A tyrosine on a helix was the landmark of this site: a broad aromatic ring at the surface, with small and greasy residues on one side and charged ones on the other. It belonged to a RelE family toxin from Bacteroidales, the toxin half of a toxin-antitoxin system, and possibly only one domain of the full protein. The binder was an antibody Fv, and its two chains are marked here H: and L:. Numbers simply run in order along each chain as shown, not by an antibody scheme.

The target was this RelE family toxin: MNYSITTSSYFDVAAKKLAKKYPSFKDDLVNFGKSLLENPKQGTELAPGIRKIRMAIKSKGKGKSGGARVITYNFITHEMDGEIVLLLIYDKEDASTAKVNVLKEIIKEEGYPIQ

The starting Fv, heavy chain then light chain, was: VH: EVQLQESGPSLVKPSQTLSLTCSVTGDSITSGFWSWIRKFPGNKLEYMGYISYDGSTYYHPSLKSRISITRDTSKNQYYLQLNSVTTEDTATYYCASTGQRVWGAGTTVTVSS VL: DIVLTQSPATLSVTPGDSVSLSCRASQSVLFLLHWYQQKSHESPRLLIKYAEILMSGIPSRFSGSGSGTDFTLSINSVETEDFGMYFCQQLVQEPYTFGGGTKLEIK

This is the structural model for those sequences.
Amino acid sequence: MNYSITTSSYFDVAAKKLAKKYPSFKDDLVNFGKSLLENPKQGTELAPGIRKIRMAIKSKGKGKSGGARVITYNFITHEMDGEIVLLLIYDKEDASTAKVNVLKEIIKEEGYPIQ
Amino acid sequence: EVQLQESGPSLVKPSQTLSLTCSVTGDSITSGFWSWIRKFPGNKLEYMGYISYDGSTYYHPSLKSRISITRDTSKNQYYLQLNSVTTEDTATYYCASTGQRVWGAGTTVTVSS
Amino acid sequence: DIVLTQSPATLSVTPGDSVSLSCRASQSVLFLLHWYQQKSHESPRLLIKYAEILMSGIPSRFSGSGSGTDFTLSINSVETEDFGMYFCQQLVQEPYTFGGGTKLEIK
Repeated sequence: MNYSITTSSYFDVAAKKLAKKYPSFKDDLVNFGKSLLENPKQGTELAPGIRKIRMAIKSKGKGKSGGARVITYNFITHEMDGEIVLLLIYDKEDASTAKVNVLKEIIKEEGYPIQ
Repeated sequence: EVQLQESGPSLVKPSQTLSLTCSVTGDSITSGFWSWIRKFPGNKLEYMGYISYDGSTYYHPSLKSRISITRDTSKNQYYLQLNSVTTEDTATYYCASTGQRVWGAGTTVTVSS
Repeated sequence: DIVLTQSPATLSVTPGDSVSLSCRASQSVLFLLHWYQQKSHESPRLLIKYAEILMSGIPSRFSGSGSGTDFTLSINSVETEDFGMYFCQQLVQEPYTFGGGTKLEIK
């Protein structure tokens, strides 16, 4: 299974703000992306294909549990190809947890296949 | 291009059931989330609920005992039913697509004797 | 329910002025906040999704900013067609509540 990583428009807005807040964030995200390609099904599955994954922010100094949360959506594009969407990211301390139906609405709004 | 159009009565008597239809063109109601939203006199908007692509529903807690949202996928229509209406249910009713990207034109419903 | 408080309730301006409209949430809504414009006898129009993303066809004089609990809709050089009601909506949790609105009117 060959995965590529893409980002939603919401993820891009949030990531830009986190990158301004935390000096290490850009490098942390690169390392997170490598980890995600090695293990696409890590973290907690919230619904089919939708996962919540912890990401460390080194300059925050609190490990994975105290860093950021990334919501991902994985789907198959072709027989052996898939896509991992970085759907949302938020600082753990900003934790208002979007519910699964909210996440499904975002997936549809962004034009990704649902179910 | 996605378009939504509300239809139904403009006048309903207290204690009766308000029934509205949303007709959708340009997209399938088996894809996405399909909402009902109302605007009261005084410009207050209230999100009432939705029916999702798989037929599951969400209802605002204050309306849960009186509201029903259903669909007919063969007609690409979804419906609002609000039971036991009072004059406080007088509002303009809108249907809206996923993320409220597209809204219907709205239909004004007055609840009065 | 998440309460969205919009201020001011009414904003009276002359065309050409630049204005800012505030939306404050009772708890964090992350970036899941939309802005709508509603003119008299029209349906709401989505202006900005996810706090900052301008919808296609919306003039570039509109912009949004903020995250968490404090959000701003800015209009640079108000035009006569901009007068009407403006609403914010959070989409982080059901019910997807709206703010009370700001009326933008001609001075």

Everything here was computed, not measured: each structure came from a prediction model, and each effect I report rests on how that model scored the interface. Whether any of these antibodies binds in reality is unknown.

The landmark tyrosine was target Y10. In the starting model the light chain covered it with L:F31, L:L32 and L:Y50, while L:E52 and L:I53 reached the neighboring helix residues S9, V13 and K17. The heavy chain lay over a second, charged helix containing K104, E105, K108 and E109. Replacements were tried in turn on the best design so far, and a candidate took over that role only if its prediction improved.

The first candidate carried H:Y53H, in CDR-H2. This replacement was predicted to be deleterious, so the starting design stayed in place. H:Y53 had packed against target I114, near the end of the chain; H53 could not be placed with confidence. Histidine is smaller and more polar than tyrosine, which probably suited a greasy isoleucine less well.

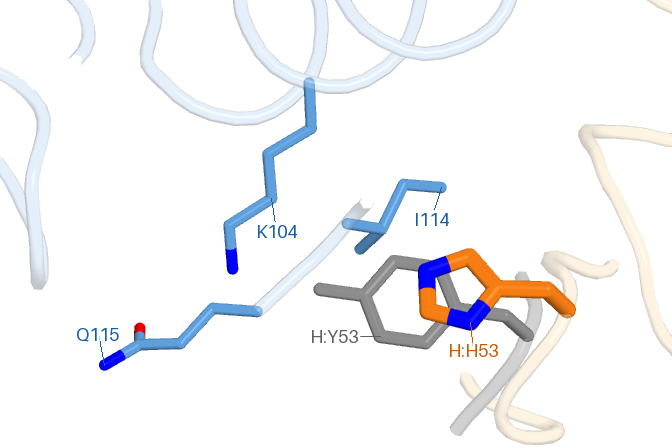
H:Y53H was drawn with target K104, I114 and Q115, the old side chain in gray, the new one in orange and the target's residues in blue. Throughout, dashed lines are the polar contacts of just the one model drawn; only those that persist from model to model count as bonds in the text.

Next came L:V92L, in CDR-L3. The swap was predicted to be beneficial, and this candidate became the best design so far. Both the old valine and the new leucine packed on target A98, in a loop. The contact kept its partner, so the likeliest gain was leucine's slightly larger nonpolar surface.

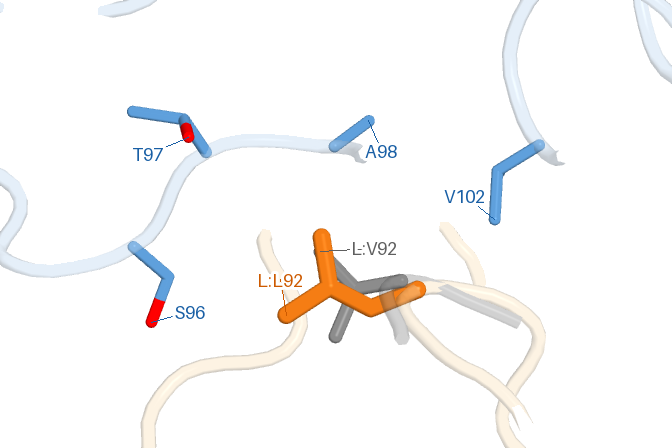
L:V92L was drawn beside target S96, T97, A98 and V102.

L:K49Y replaced a framework lysine just ahead of CDR-L2. It was predicted to be strongly deleterious and was dropped. L:K49 had formed a salt bridge with target E110, whereas Y49 made no steady contact with the target. A new contact between L:L30 and target S96 did not make up for that. Tyrosine carries no positive charge to pair with the glutamate, which is a reasonable explanation for the drop.

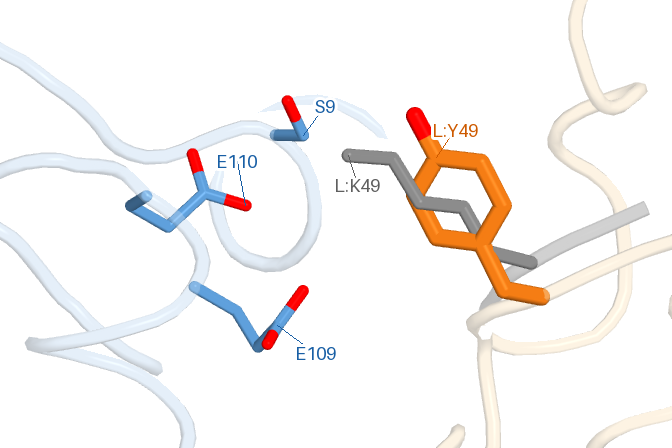
L:K49Y was drawn with target S9, E109 and E110.

The following candidate returned to CDR-L3 with L:L92I. Its predicted effect was neutral, and the best design so far kept L92. Isoleucine packed on target A98 just as leucine had, and L:L30 again picked up S96. The two side chains are equally large and equally greasy, which fits the lack of change.

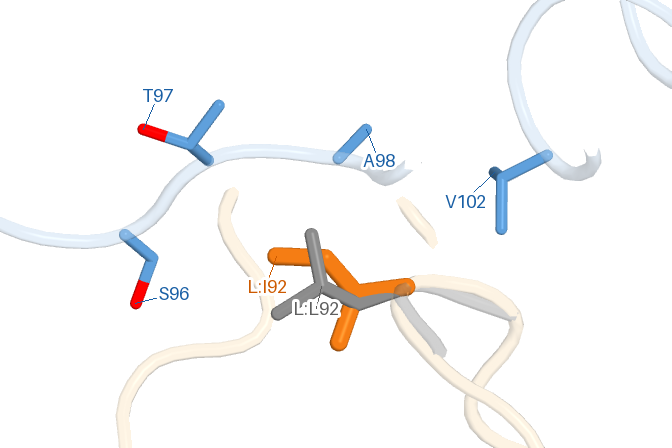
L:L92I was drawn with target S96, T97, A98 and V102.

Two replacements then arrived together, L:E52Y in CDR-L2 and L:Y96F in CDR-L3. The pair was predicted to be beneficial and was carried forward. L:E52 had packed on target V13 and held K17 through a salt bridge; Y52 packed on both residues and kept a hydrogen bond to K17. At the other position, F96 still packed on target V102 but lost the hydrogen bond that Y96 had made to E105. Tyrosine can offer a ring and a polar group at once, which may have suited the mixed V13 and K17 surface, but the two replacements were never separated, so neither can take the credit.

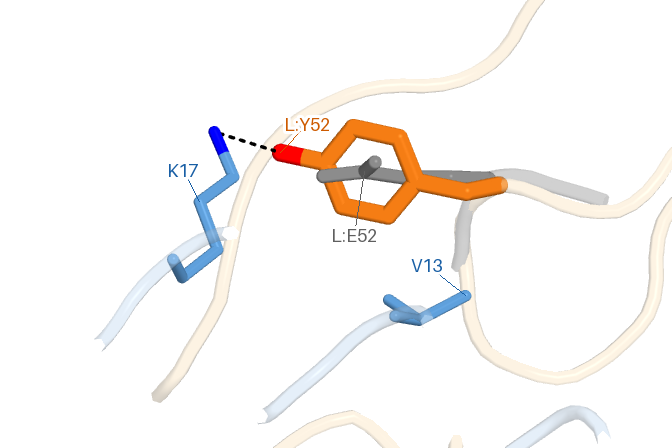
L:E52Y was drawn with target V13 and K17.

H:Y53 came up again, this time as H:Y53L. The prediction was strongly deleterious, and Y53 stayed. The tyrosine's packing on target I114 gave way to no steady contact at all, and two contacts elsewhere went too: H:T98 with E109 and L:Y50 with S9. Leucine is greasy, so polarity alone cannot explain the trouble at this position. Leucine and histidine are both smaller than tyrosine, and lost size is the inference that fits both.

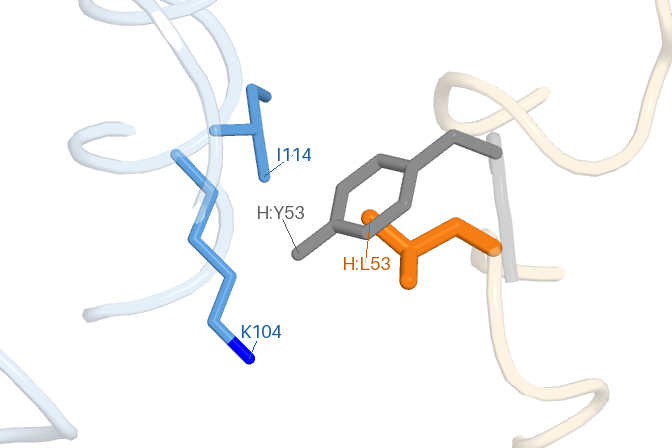
H:Y53L was drawn with target K104 and I114.

Another pair followed: H:G32N in CDR-H1 with L:Y50F in CDR-L2. Together they were predicted to be strongly deleterious, and neither was kept. H:G32 had only brushed target K108, while L:Y50 had packed on S9 and Y10 and formed a hydrogen bond to E110. Neither new residue settled into a confident position. Phenylalanine lacks the hydroxyl needed for that hydrogen bond, a plausible part of the loss, though the asparagine may have mattered as much.

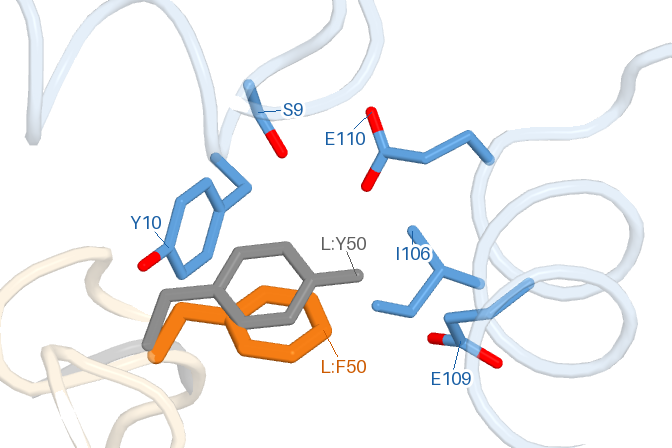
L:Y50F, laid onto the earlier design's pose, was drawn with target S9, Y10, I106, E109 and E110.

L:F31L changed the CDR-L1 residue lying against the landmark tyrosine. It was predicted to be beneficial, and this candidate became the best design so far. L31 kept every contact listed for F31: packing on target Y10, V13, A14 and K17, and a hydrogen bond from its own backbone to Y10. Elsewhere, H:Y53 gained packing on K108, while H:T98 lost K108, L:L30 lost D94 and L:Y50 lost S9. These contacts do not explain the improvement.

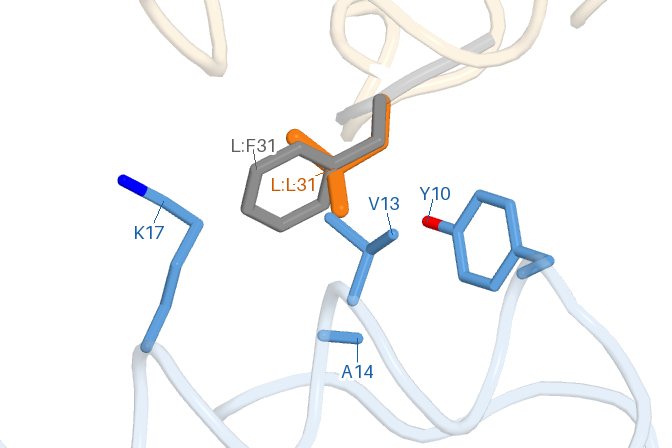
L:F31L was drawn with target Y10, V13, A14 and K17.

The next candidate joined H:R101M, in CDR-H3, to L:Y50R, in CDR-L2. This combination was predicted to be strongly deleterious and went no further. H:R101 had formed a salt bridge with target E109, and L:Y50 had packed on Y10 with a hydrogen bond to E110. Neither replacement found a confident position. Methionine has no charge to offer E109, which may have contributed, but the two effects cannot be told apart.

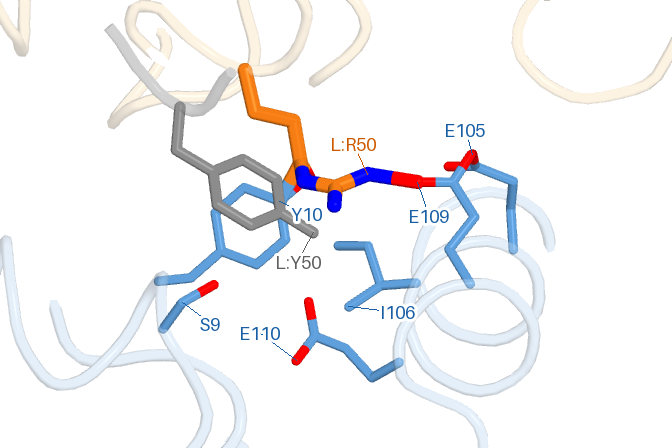
L:Y50R was drawn with target S9, Y10, E105, I106, E109 and E110.

With L:L92F, CDR-L3 received a large aromatic ring. The effect was predicted to be neutral, so L92 remained. F92 packed on target T97 as well as A98. Nearby, L:S28 exchanged its backbone hydrogen bond to S96 for a side-chain one to the backbone of D94, and L:L30 lost S96. The extra contact with T97 may simply have been offset by these shifts.

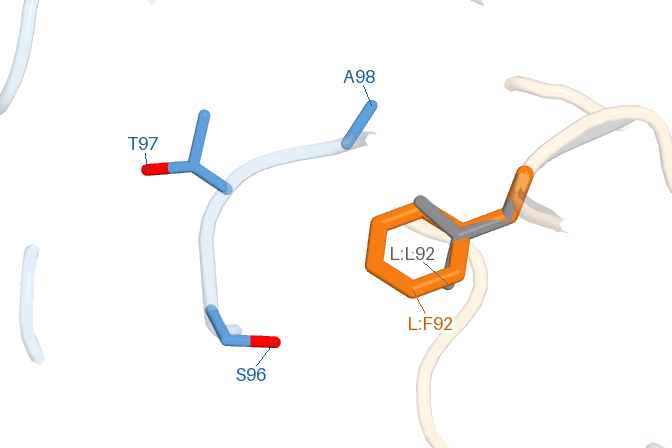
L:L92F was drawn with target S96, T97 and A98.

L:L31R put a charged side chain against the landmark tyrosine. This was predicted to be strongly deleterious, and L31 stayed. R31 kept its backbone hydrogen bond to target Y10 and still packed on Y10, A14 and K17, but it lost V13; L:L30 gained D94. A positive charge set beside the target's own lysine, K17, is the likely problem.

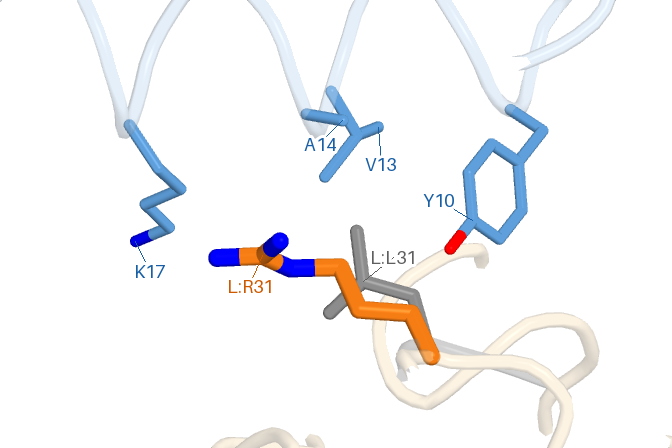
L:L31R was drawn with target Y10, V13, A14 and K17.

L:I53D altered the end of CDR-L2. The replacement was predicted to be strongly deleterious, leaving the best design so far unchanged. L:I53 had packed on target S9 and V13; D53 only grazed S9, and a new L:L30 contact with D94 did not compensate. A negative charge is a poor match for the greasy side chain of V13, which probably accounts for the loss.

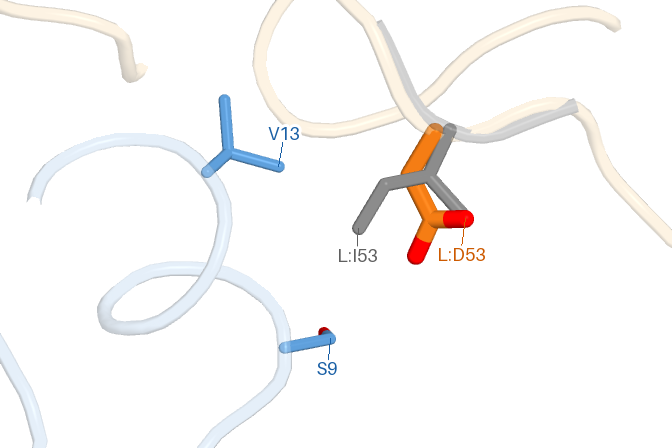
L:I53D was drawn with target S9 and V13.

On the heavy chain, H:F33L in CDR-H1 was combined with H:R101S in CDR-H3. The two together were predicted to be deleterious and were set aside. L33 moved from target K104 to N101, kept E105 and added a backbone hydrogen bond to it. S101, by contrast, hardly met E109, where R101 had held a salt bridge. The missing charge is a natural suspect, though the shared candidate leaves the blame unassigned.

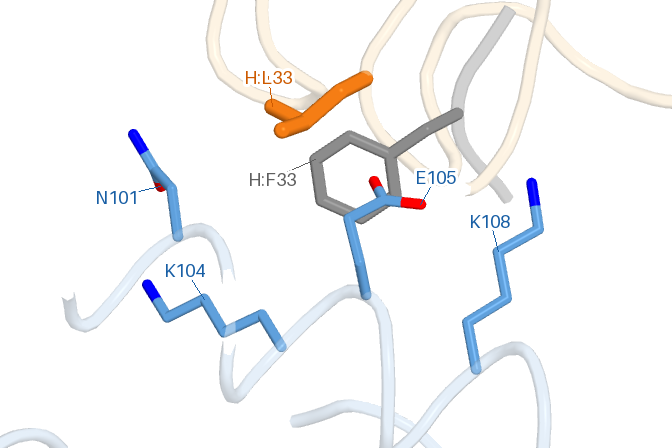
H:F33L was drawn with target N101, K104, E105 and K108.

H:F33Y then tested that CDR-H1 position alone. It was predicted to be neutral, and F33 stayed. Y33 packed on target K104 and E105 as F33 had, and also reached K108, while the neighboring H:Y50 lost its hydrogen bond to N101. One gain and one loss may have roughly cancelled.

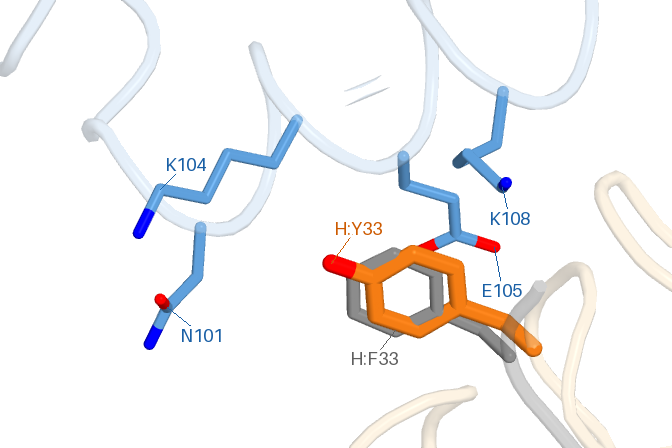
H:F33Y was drawn with target N101, K104, E105 and K108.

L:F96Q swapped a ring for a polar side chain in CDR-L3. The prediction was again neutral, and F96 was retained. Q96 gave up the packing on target V102 and made only a passing touch on E105. Losing that greasy contact cost nothing noticeable, so it probably added little to the predicted interface.

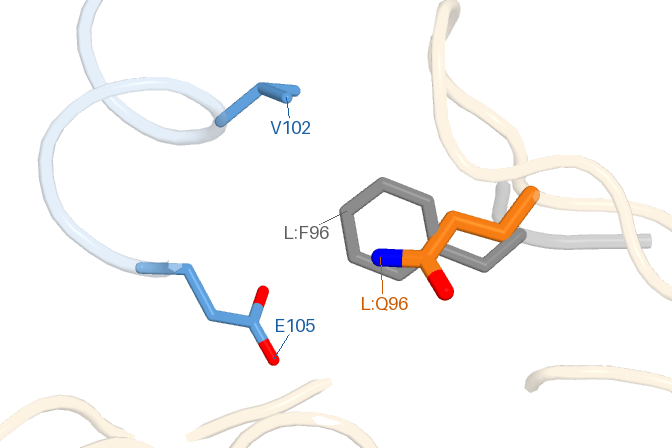
L:F96Q was drawn with target V102 and E105.

L:Y50R and L:Y52H changed two CDR-L2 tyrosines at once. As a pair they were predicted to be strongly deleterious, and both tyrosines stayed. Y50 had packed on target Y10 and hydrogen bonded to E110; Y52 had packed on V13 and K17 and hydrogen bonded to K17. Neither new side chain could be placed confidently. Losing two aromatic rings from one patch may explain the drop, but not how much each mattered.

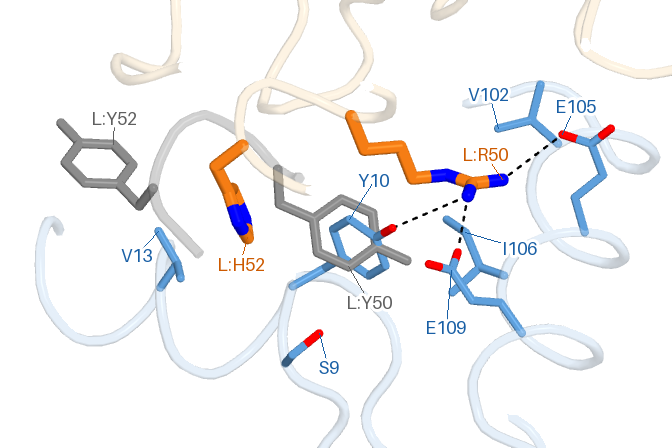
L:Y50R and L:Y52H were drawn with target S9, Y10, V13, V102, E105, I106 and E109.

The overall best was therefore the candidate that introduced L:F31L, which also carried L:V92L, L:E52Y and L:Y96F. Against the starting design, the four replacements together were predicted to be strongly beneficial.

The final Fv, heavy chain then light chain, was: VH: EVQLQESGPSLVKPSQTLSLTCSVTGDSITSGFWSWIRKFPGNKLEYMGYISYDGSTYYHPSLKSRISITRDTSKNQYYLQLNSVTTEDTATYYCASTGQRVWGAGTTVTVSS VL: DIVLTQSPATLSVTPGDSVSLSCRASQSVLLLLHWYQQKSHESPRLLIKYAYILMSGIPSRFSGSGSGTDFTLSINSVETEDFGMYFCQQLLQEPFTFGGGTKLEIK

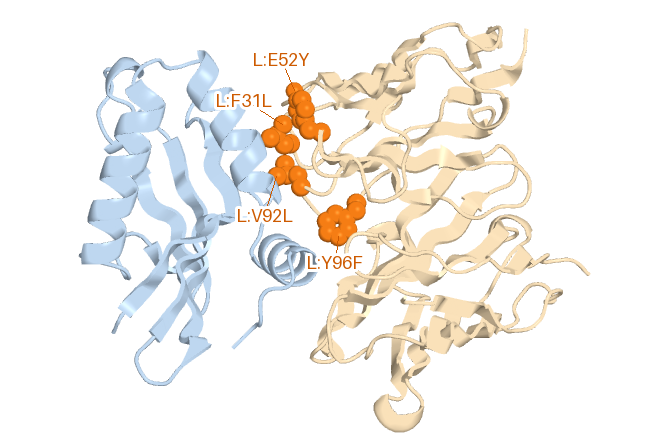
The whole final complex was drawn with the target in pale blue, the binder in pale orange and the side chains that differ from the start as orange spheres.

So what did this target want from a binder? Around Y10 and V13, the predictions favored a greasy L31, with leucine ahead of phenylalanine and arginine poor, and a greasy L:I53 rather than aspartate. Beside them, a tyrosine at L:52 suited V13 and K17, though it was only ever tested alongside other replacements. L:Y50 looked important, since every candidate that changed it fell sharply, but it never changed alone.

Toward the acidic end of the helix, the predictions favored a positive charge at L:49 for E110. They probably favored one at H:101 for E109 too, with the caution that both replacements there came in pairs. H:53 called for a full-sized tyrosine near I114.

Other positions were more forgiving. L:92 accepted leucine, isoleucine or phenylalanine against A98, H:33 took phenylalanine or tyrosine, and L:96 tolerated glutamine. The things to avoid were charge against the Y10 and V13 patch, loss of the lysine facing E110, and a smaller side chain at H:53.